Client: A lone tyrosine on a strand stands out in an otherwise helical site on my target, a type II toxin-antitoxin system RelE/ParE family toxin from Eubacteriales.

The target sequence is: MKLRYTPEARADVREMLEYIRETLKNPLAANRIAARLLESCSRLKDQPLMGATLAEKVGRETDLRYLISGKHIVFYRVEDDAVSVIRILDGRTNYMRVLFHEQN

My starting nanobody is: QVQLVESGGGLVQPGGSLRLSCAASGFIFSESMMNWYRQVPGQGLEWVTSIMLFGIKNYADSVKGRFTVSRDNPKSTVSLQMNSLKPEDTGVYYCMAIQFRRRITRHWGQGTQVTVSS

Folding the sequences together gives this model.
Amino acid sequence: MKLRYTPEARADVREMLEYIRETLKNPLAANRIAARLLESCSRLKDQPLMGATLAEKVGRETDLRYLISGKHIVFYRVEDDAVSVIRILDGRTNYMRVLFHEQN
Amino acid sequence: QVQLVESGGGLVQPGGSLRLSCAASGFIFSESMMNWYRQVPGQGLEWVTSIMLFGIKNYADSVKGRFTVSRDNPKSTVSLQMNSLKPEDTGVYYCMAIQFRRRITRHWGQGTQVTVSS
């Protein structure tokens, strides 16, 4: 299947790198975290159902699935010909607020 | 059959500029993270800069503001514009590609020599 990233997901990666670089003062660590996250996303091309359903986790109607990479959560949707990465958010934050306010 | 071929190295005076290029083949370039490393005499291998999918860039502090990395996906090339060069930038510069499939794999070029000296 094809793998696509929404503009918001691309911005999420950029913000994650900036935060890790500024906070840890370690650009190589930022690069390693990004590489592992992008590798996990790339596996969705072959295994689109490897993540869990978000609906069961939060008890709400949504077609989103998620997978965890380190301290981050990748939220994605399986579409007819592609997997769309919707958001990539820090699992220690109020990601539910961010996720459901931008759904439409 | 992955190949990475660096070019553009040479001798330049302090304060000068060079532009390195890395031509890639044998993999899906647009889906890769591209990196520049350098081997400085008397030191280990040092990370210089990275450019990811989407064009997201990251630089070592020692080169930030002086070096600019870019990629041209249609031509499968990554470039490093090096300005305000210093003698401590002398070294062999390597292009390195990271591929994302079921696992992370790394591929290295042969290197190109950059010498900053009077």

Consultant: Structures and outcomes here are all computed, so every effect on binding is a prediction, not a measurement. Numbering runs sequentially along each chain, without an antibody scheme.

Client: The first round combines E to L at position 31, I to Y at position 56 and F to W at position 100. What happens?

Consultant: Binder E31 forms a salt bridge with target K45, I56 rests on target V13, R14 and L17, and F100 covers target A35, L38 and E39. The design ranks far lower, so the start remains the incumbent. No reliable pose emerges to explain why.

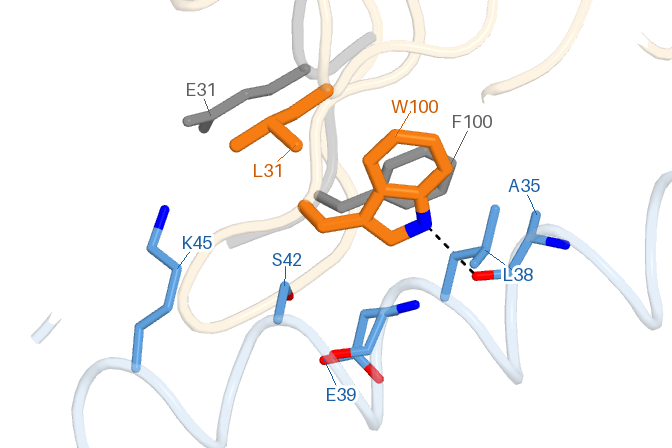
F to W at position 100 and E to L at position 31, with old side chains gray, new ones orange, and target A35, L38, E39, S42 and K45 blue. In every panel, a dashed line is a polar contact in that particular model; only those that persist from model to model count as bonds in the text.

Client: What about F to M at position 100 alone?

Consultant: Besides its packing, this CDR3 residue hydrogen-bonds to target S42 through its backbone. The ranking hardly moves, and F100 stays. Methionine keeps those contacts, suggesting a flexible hydrophobic chain can replace the ring.

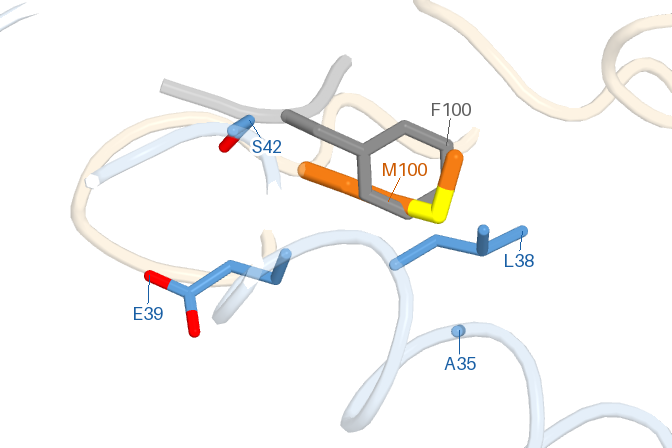
F to M at position 100, beside target A35, L38, E39 and S42.

Client: And R to G at position 102?

Consultant: That arginine only grazes target E39, R43 and D46. Glycine ranks higher and joins the incumbent. Its backbone hydrogen-bonds to target S42 and R43, perhaps because the loop can now settle closer to the helix.

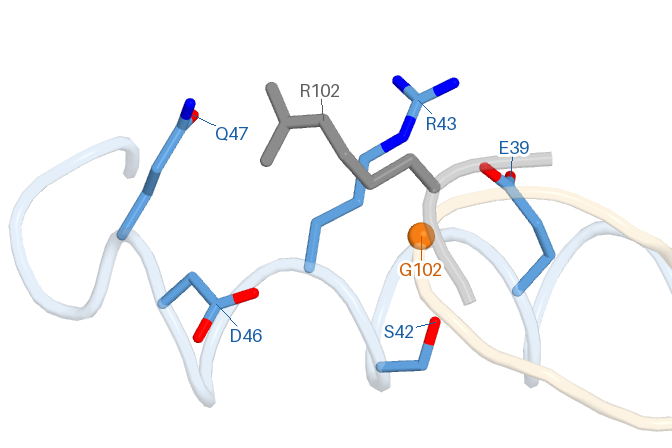
R to G at position 102, near target E39, S42, R43 and D46.

Client: Next door, R to P at position 101?

Consultant: Binder R101 brushes target S42. This round ranks lower, so arginine stays. Proline packs against S42, but binder N58 loses its hydrogen bond to target N31, and other CDR2 contacts rearrange. A stiffer loop may change how the whole binder sits.

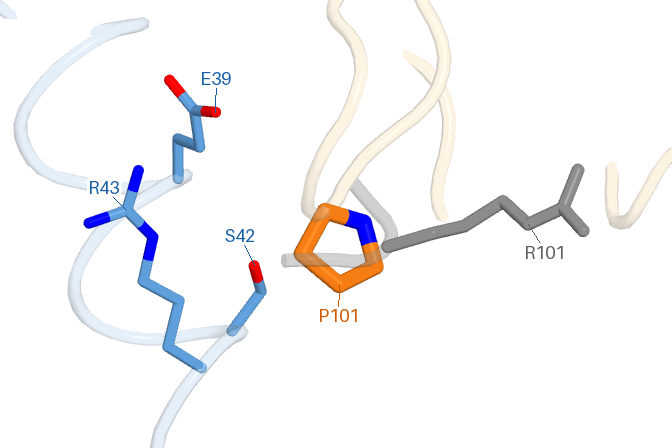
R to P at position 101, with target E39, S42 and R43.

Client: How does K to T at position 57 fare?

Consultant: This CDR2 lysine has no lasting target contact. The mutation ranks higher and is carried forward. Threonine has none either, so the contacts don't explain the gain.

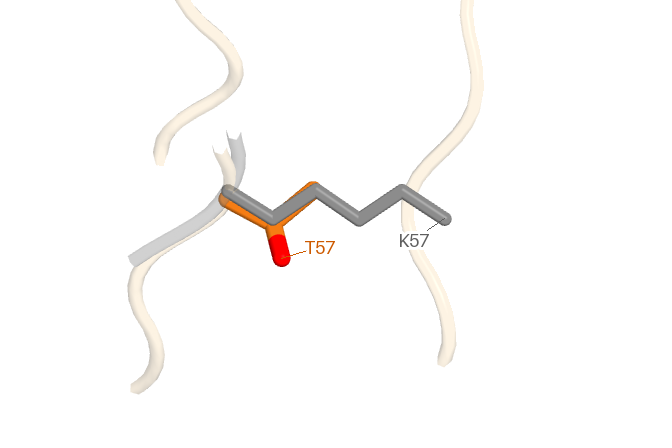
K to T at position 57, with no target residue close enough to draw.

Client: Suppose we combine M to L at position 52, N to D at position 58 and F to Y at position 100.

Consultant: Binder M52 touches target L17 and A34, N58 hydrogen-bonds to target N31 and the P27 backbone, and F100 covers its usual patch. Together they rank far lower and are dropped. The pose is too uncertain to assign blame.

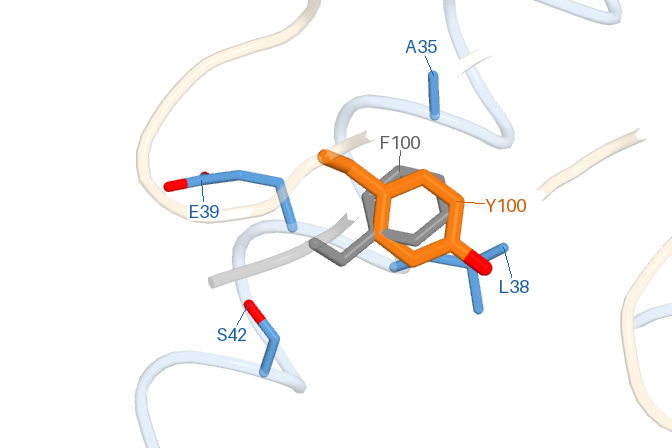
F to Y at position 100, alongside target A35, L38, E39 and S42.

Client: Then M to L at position 52, with L to P at position 53 and I to M at position 98?

Consultant: Binder M52 still meets target L17 and A34, L53 meets target L38, and I98 has no steady partner. This combination ranks higher and becomes the incumbent. L52 keeps only A34, P53 keeps L38, and M98 skims target A35. Binder M33 gains packing on A35 and L38, possibly reflecting a snugger fit, though no single mutation can take credit.

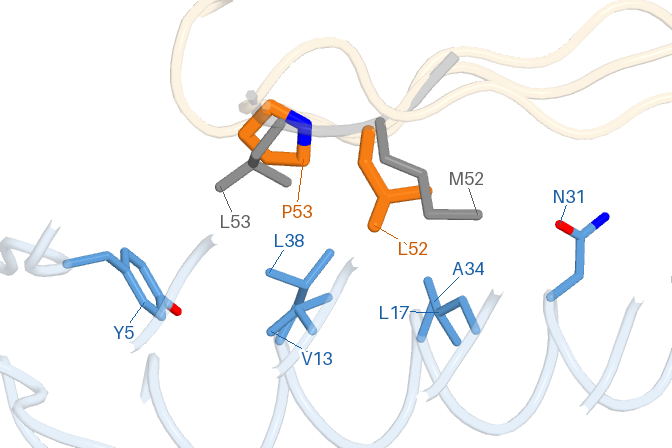
M to L at position 52 and L to P at position 53, with target residues including L17, A34 and L38.

Client: What does N to D at position 58 do alone?

Consultant: The asparagine lies against target R21 and P27, hydrogen-bonding to the P27 backbone and N31. Aspartate ranks lower and is set aside. It gains a salt bridge with R21 but loses both hydrogen bonds. Unlike the amide, its carboxylate cannot donate one, which probably outweighs the new charge pair.

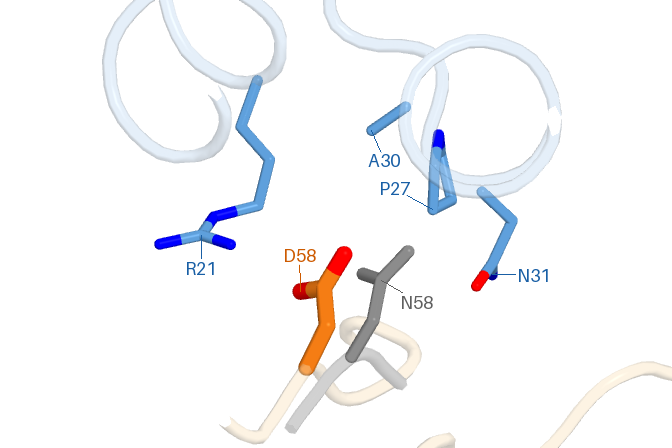
N to D at position 58, among target R21, P27, A30 and N31.

Client: And F to Y at position 54, N to D at position 58 and F to S at position 100?

Consultant: Binder F54 nestles against target Y5, R10 and V13, while N58 and F100 hold their familiar contacts. The result ranks far lower, leaving the incumbent in place. In a shifted pose, Y54 meets target L3 and Y5, D58 pairs with target R21 but approaches negatively charged E18, and S100 hydrogen-bonds to target E39. Added polarity may disrupt the packing, but the effects are entangled.

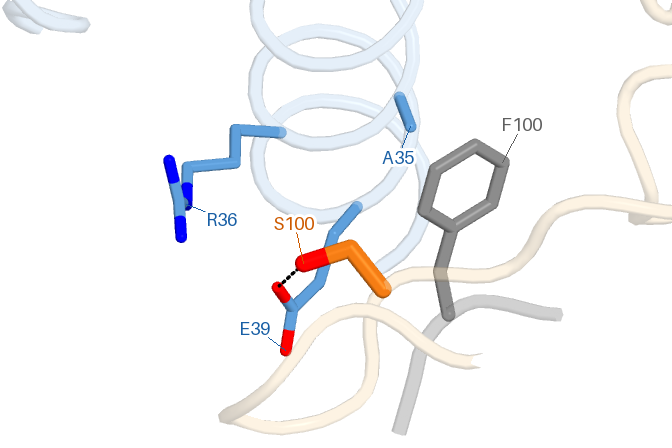
F to S at position 100, with the old binder overlaid on the new pose near target A35, R36 and E39.

Client: What about R to Y at position 106?

Consultant: Binder R106 makes no stable contact. The design ranks about level and isn't adopted. Tyrosine finds no partner either, although the backbone of binder I104 gains a hydrogen bond to target E39.

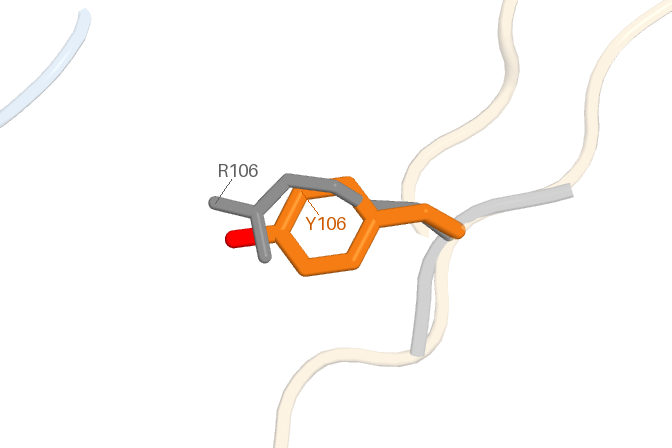
R to Y at position 106, with no target residue within drawing range.

Client: And F to W at position 100 by itself?

Consultant: Phenylalanine spans target A35, L38 and E39. Tryptophan ranks far lower and is discarded. It keeps only E39, while binder M33 loses L38 and binder G102 loses its bond to target S42. The double ring is probably too bulky.

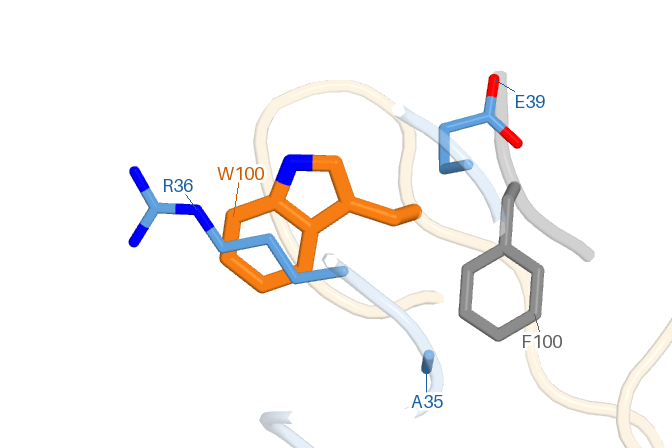
F to W at position 100, with the old binder overlaid on the new pose beside target A35, R36 and E39.

Client: How about I to L at position 56?

Consultant: Isoleucine leans on target V13 and R14. It's roughly a tie, so the incumbent stands. Leucine touches the same pair, suggesting the exact branching matters little.

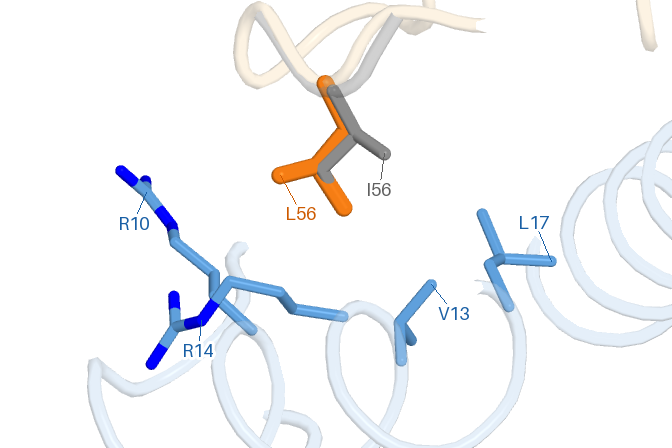
I to L at position 56, facing target R10, V13, R14 and L17.

Client: And I to H at position 104?

Consultant: Binder I104 packs against target A35 and E39. With histidine the design ranks lower, so isoleucine remains. The more polar ring loses A35 and scarcely reaches E39, apparently giving up useful packing.

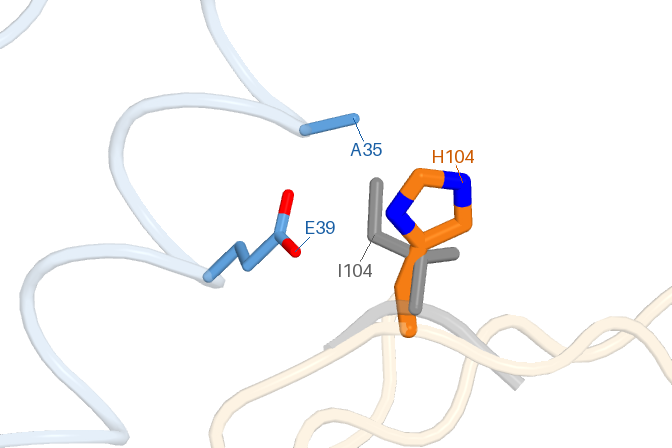
I to H at position 104, next to target A35 and E39.

Client: What comes of R to L at position 103?

Consultant: The arginine has only glancing contact with target E39. The ranking is essentially unchanged, as is the incumbent. Leucine's contact is equally faint, so the charge seems dispensable.

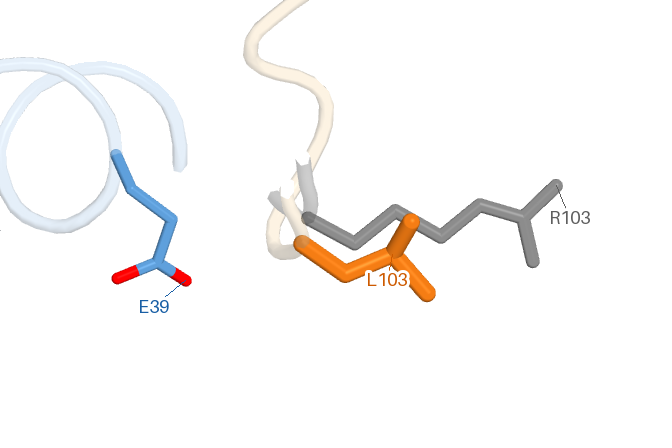
R to L at position 103, near target E39.

Client: Now F to Y at position 100, alone?

Consultant: The existing ring sits on target A35, L38 and E39. Tyrosine ranks far lower and isn't kept. It touches the same residues, yet binder M33 loses L38 and binder G102 loses its bond to target S42. Accommodating the hydroxyl may displace these neighbours.

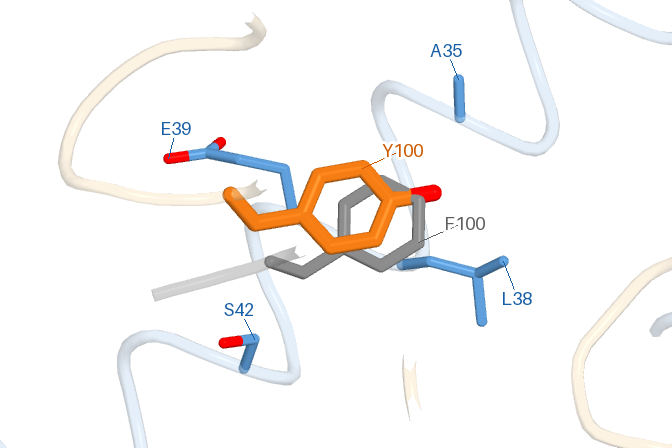
F to Y at position 100, against target A35, L38, E39 and S42.

Client: Take I to Y at position 56, N to D at position 58 and F to M at position 100 together.

Consultant: Beforehand, I56 meets target V13 and R14, N58 bonds to target P27 and N31, and F100 covers its patch. This round ranks far lower, and nothing carries forward. Y56 moves to target R14, L17 and E18, D58 trades its hydrogen bonds for a salt bridge with target R21, and M100 misses target A35. Aspartate plausibly contributes, given its result alone, but tyrosine's share is unknown.

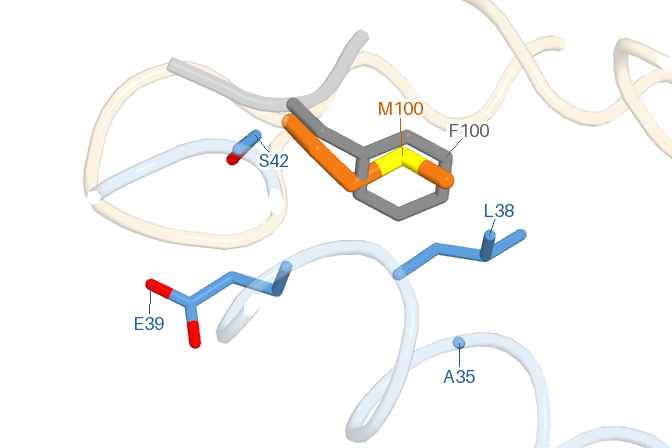
F to M at position 100, shown with target A35, L38, E39 and S42.

Client: What about I to V at position 28?

Consultant: This CDR1 isoleucine just reaches target K45. Valine ranks about the same and isn't taken up. It loses that contact, which presumably matters little.

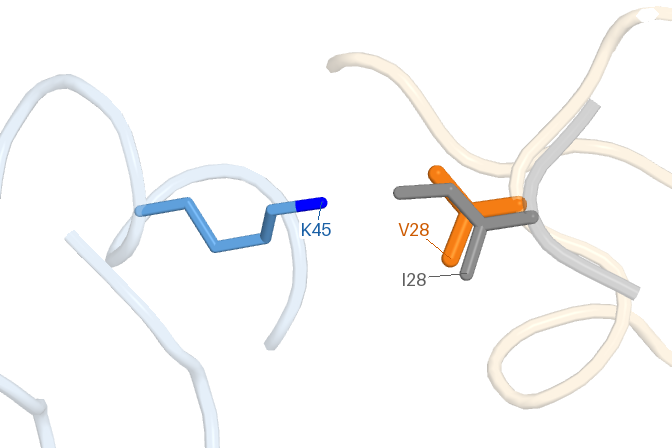
I to V at position 28, with target K45.

Client: And R to K at position 103?

Consultant: Again, arginine merely skims target E39. The two designs rank about equally, so the incumbent holds. Lysine also only brushes E39, consistent with a peripheral position.

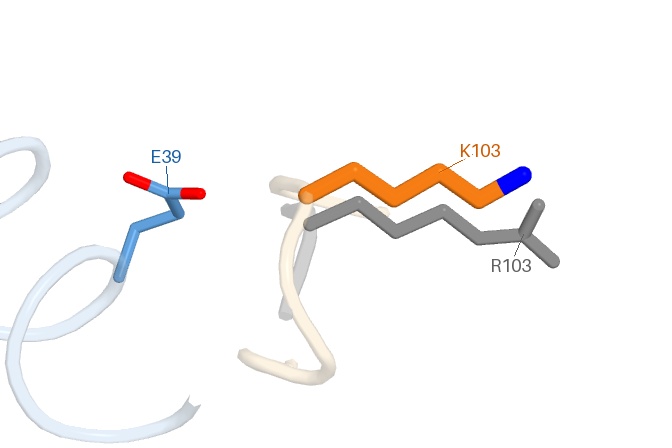
R to K at position 103, beside target E39.

Client: Which design is best overall?

Consultant: The one carrying M to L at position 52, L to P at position 53, K to T at position 57, I to M at position 98 and R to G at position 102. It ranks far higher than the start, with a confidently predicted interface.

Its sequence is: QVQLVESGGGLVQPGGSLRLSCAASGFIFSESMMNWYRQVPGQGLEWVTSILPFGITNYADSVKGRFTVSRDNPKSTVSLQMNSLKPEDTGVYYCMAMQFRGRITRHWGQGTQVTVSS

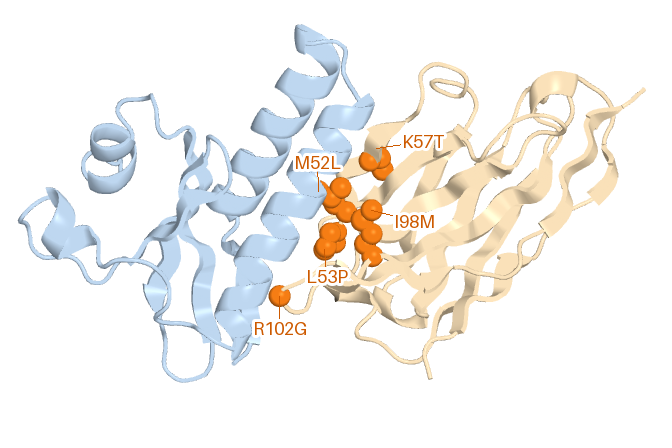
The whole final complex, with the target pale blue, the binder pale orange and side chains that differ from the start as orange spheres.

Client: So what does this target want from a binder?

Consultant: The predictions favor closely fitted hydrophobic packing around target A35 and L38. That means phenylalanine at binder position 100, where methionine ties in the starting design, supported by M33 and I104. They favor glycine at 102, with its backbone bonded to target S42, and asparagine at 58 for target P27 and N31.

In CDR2, F54 covers target Y5, and either isoleucine or leucine suits position 56. Binder L52, P53 and M98 are favored as a group, and T57 for reasons unclear. Binder E31, W47, S50 and K64 also make contacts, but no round isolates them.

The predictions argue against tryptophan or tyrosine at 100, aspartate at 58, proline at 101 and histidine at 104. The mutations tried at 28, 103 and 106 make little difference.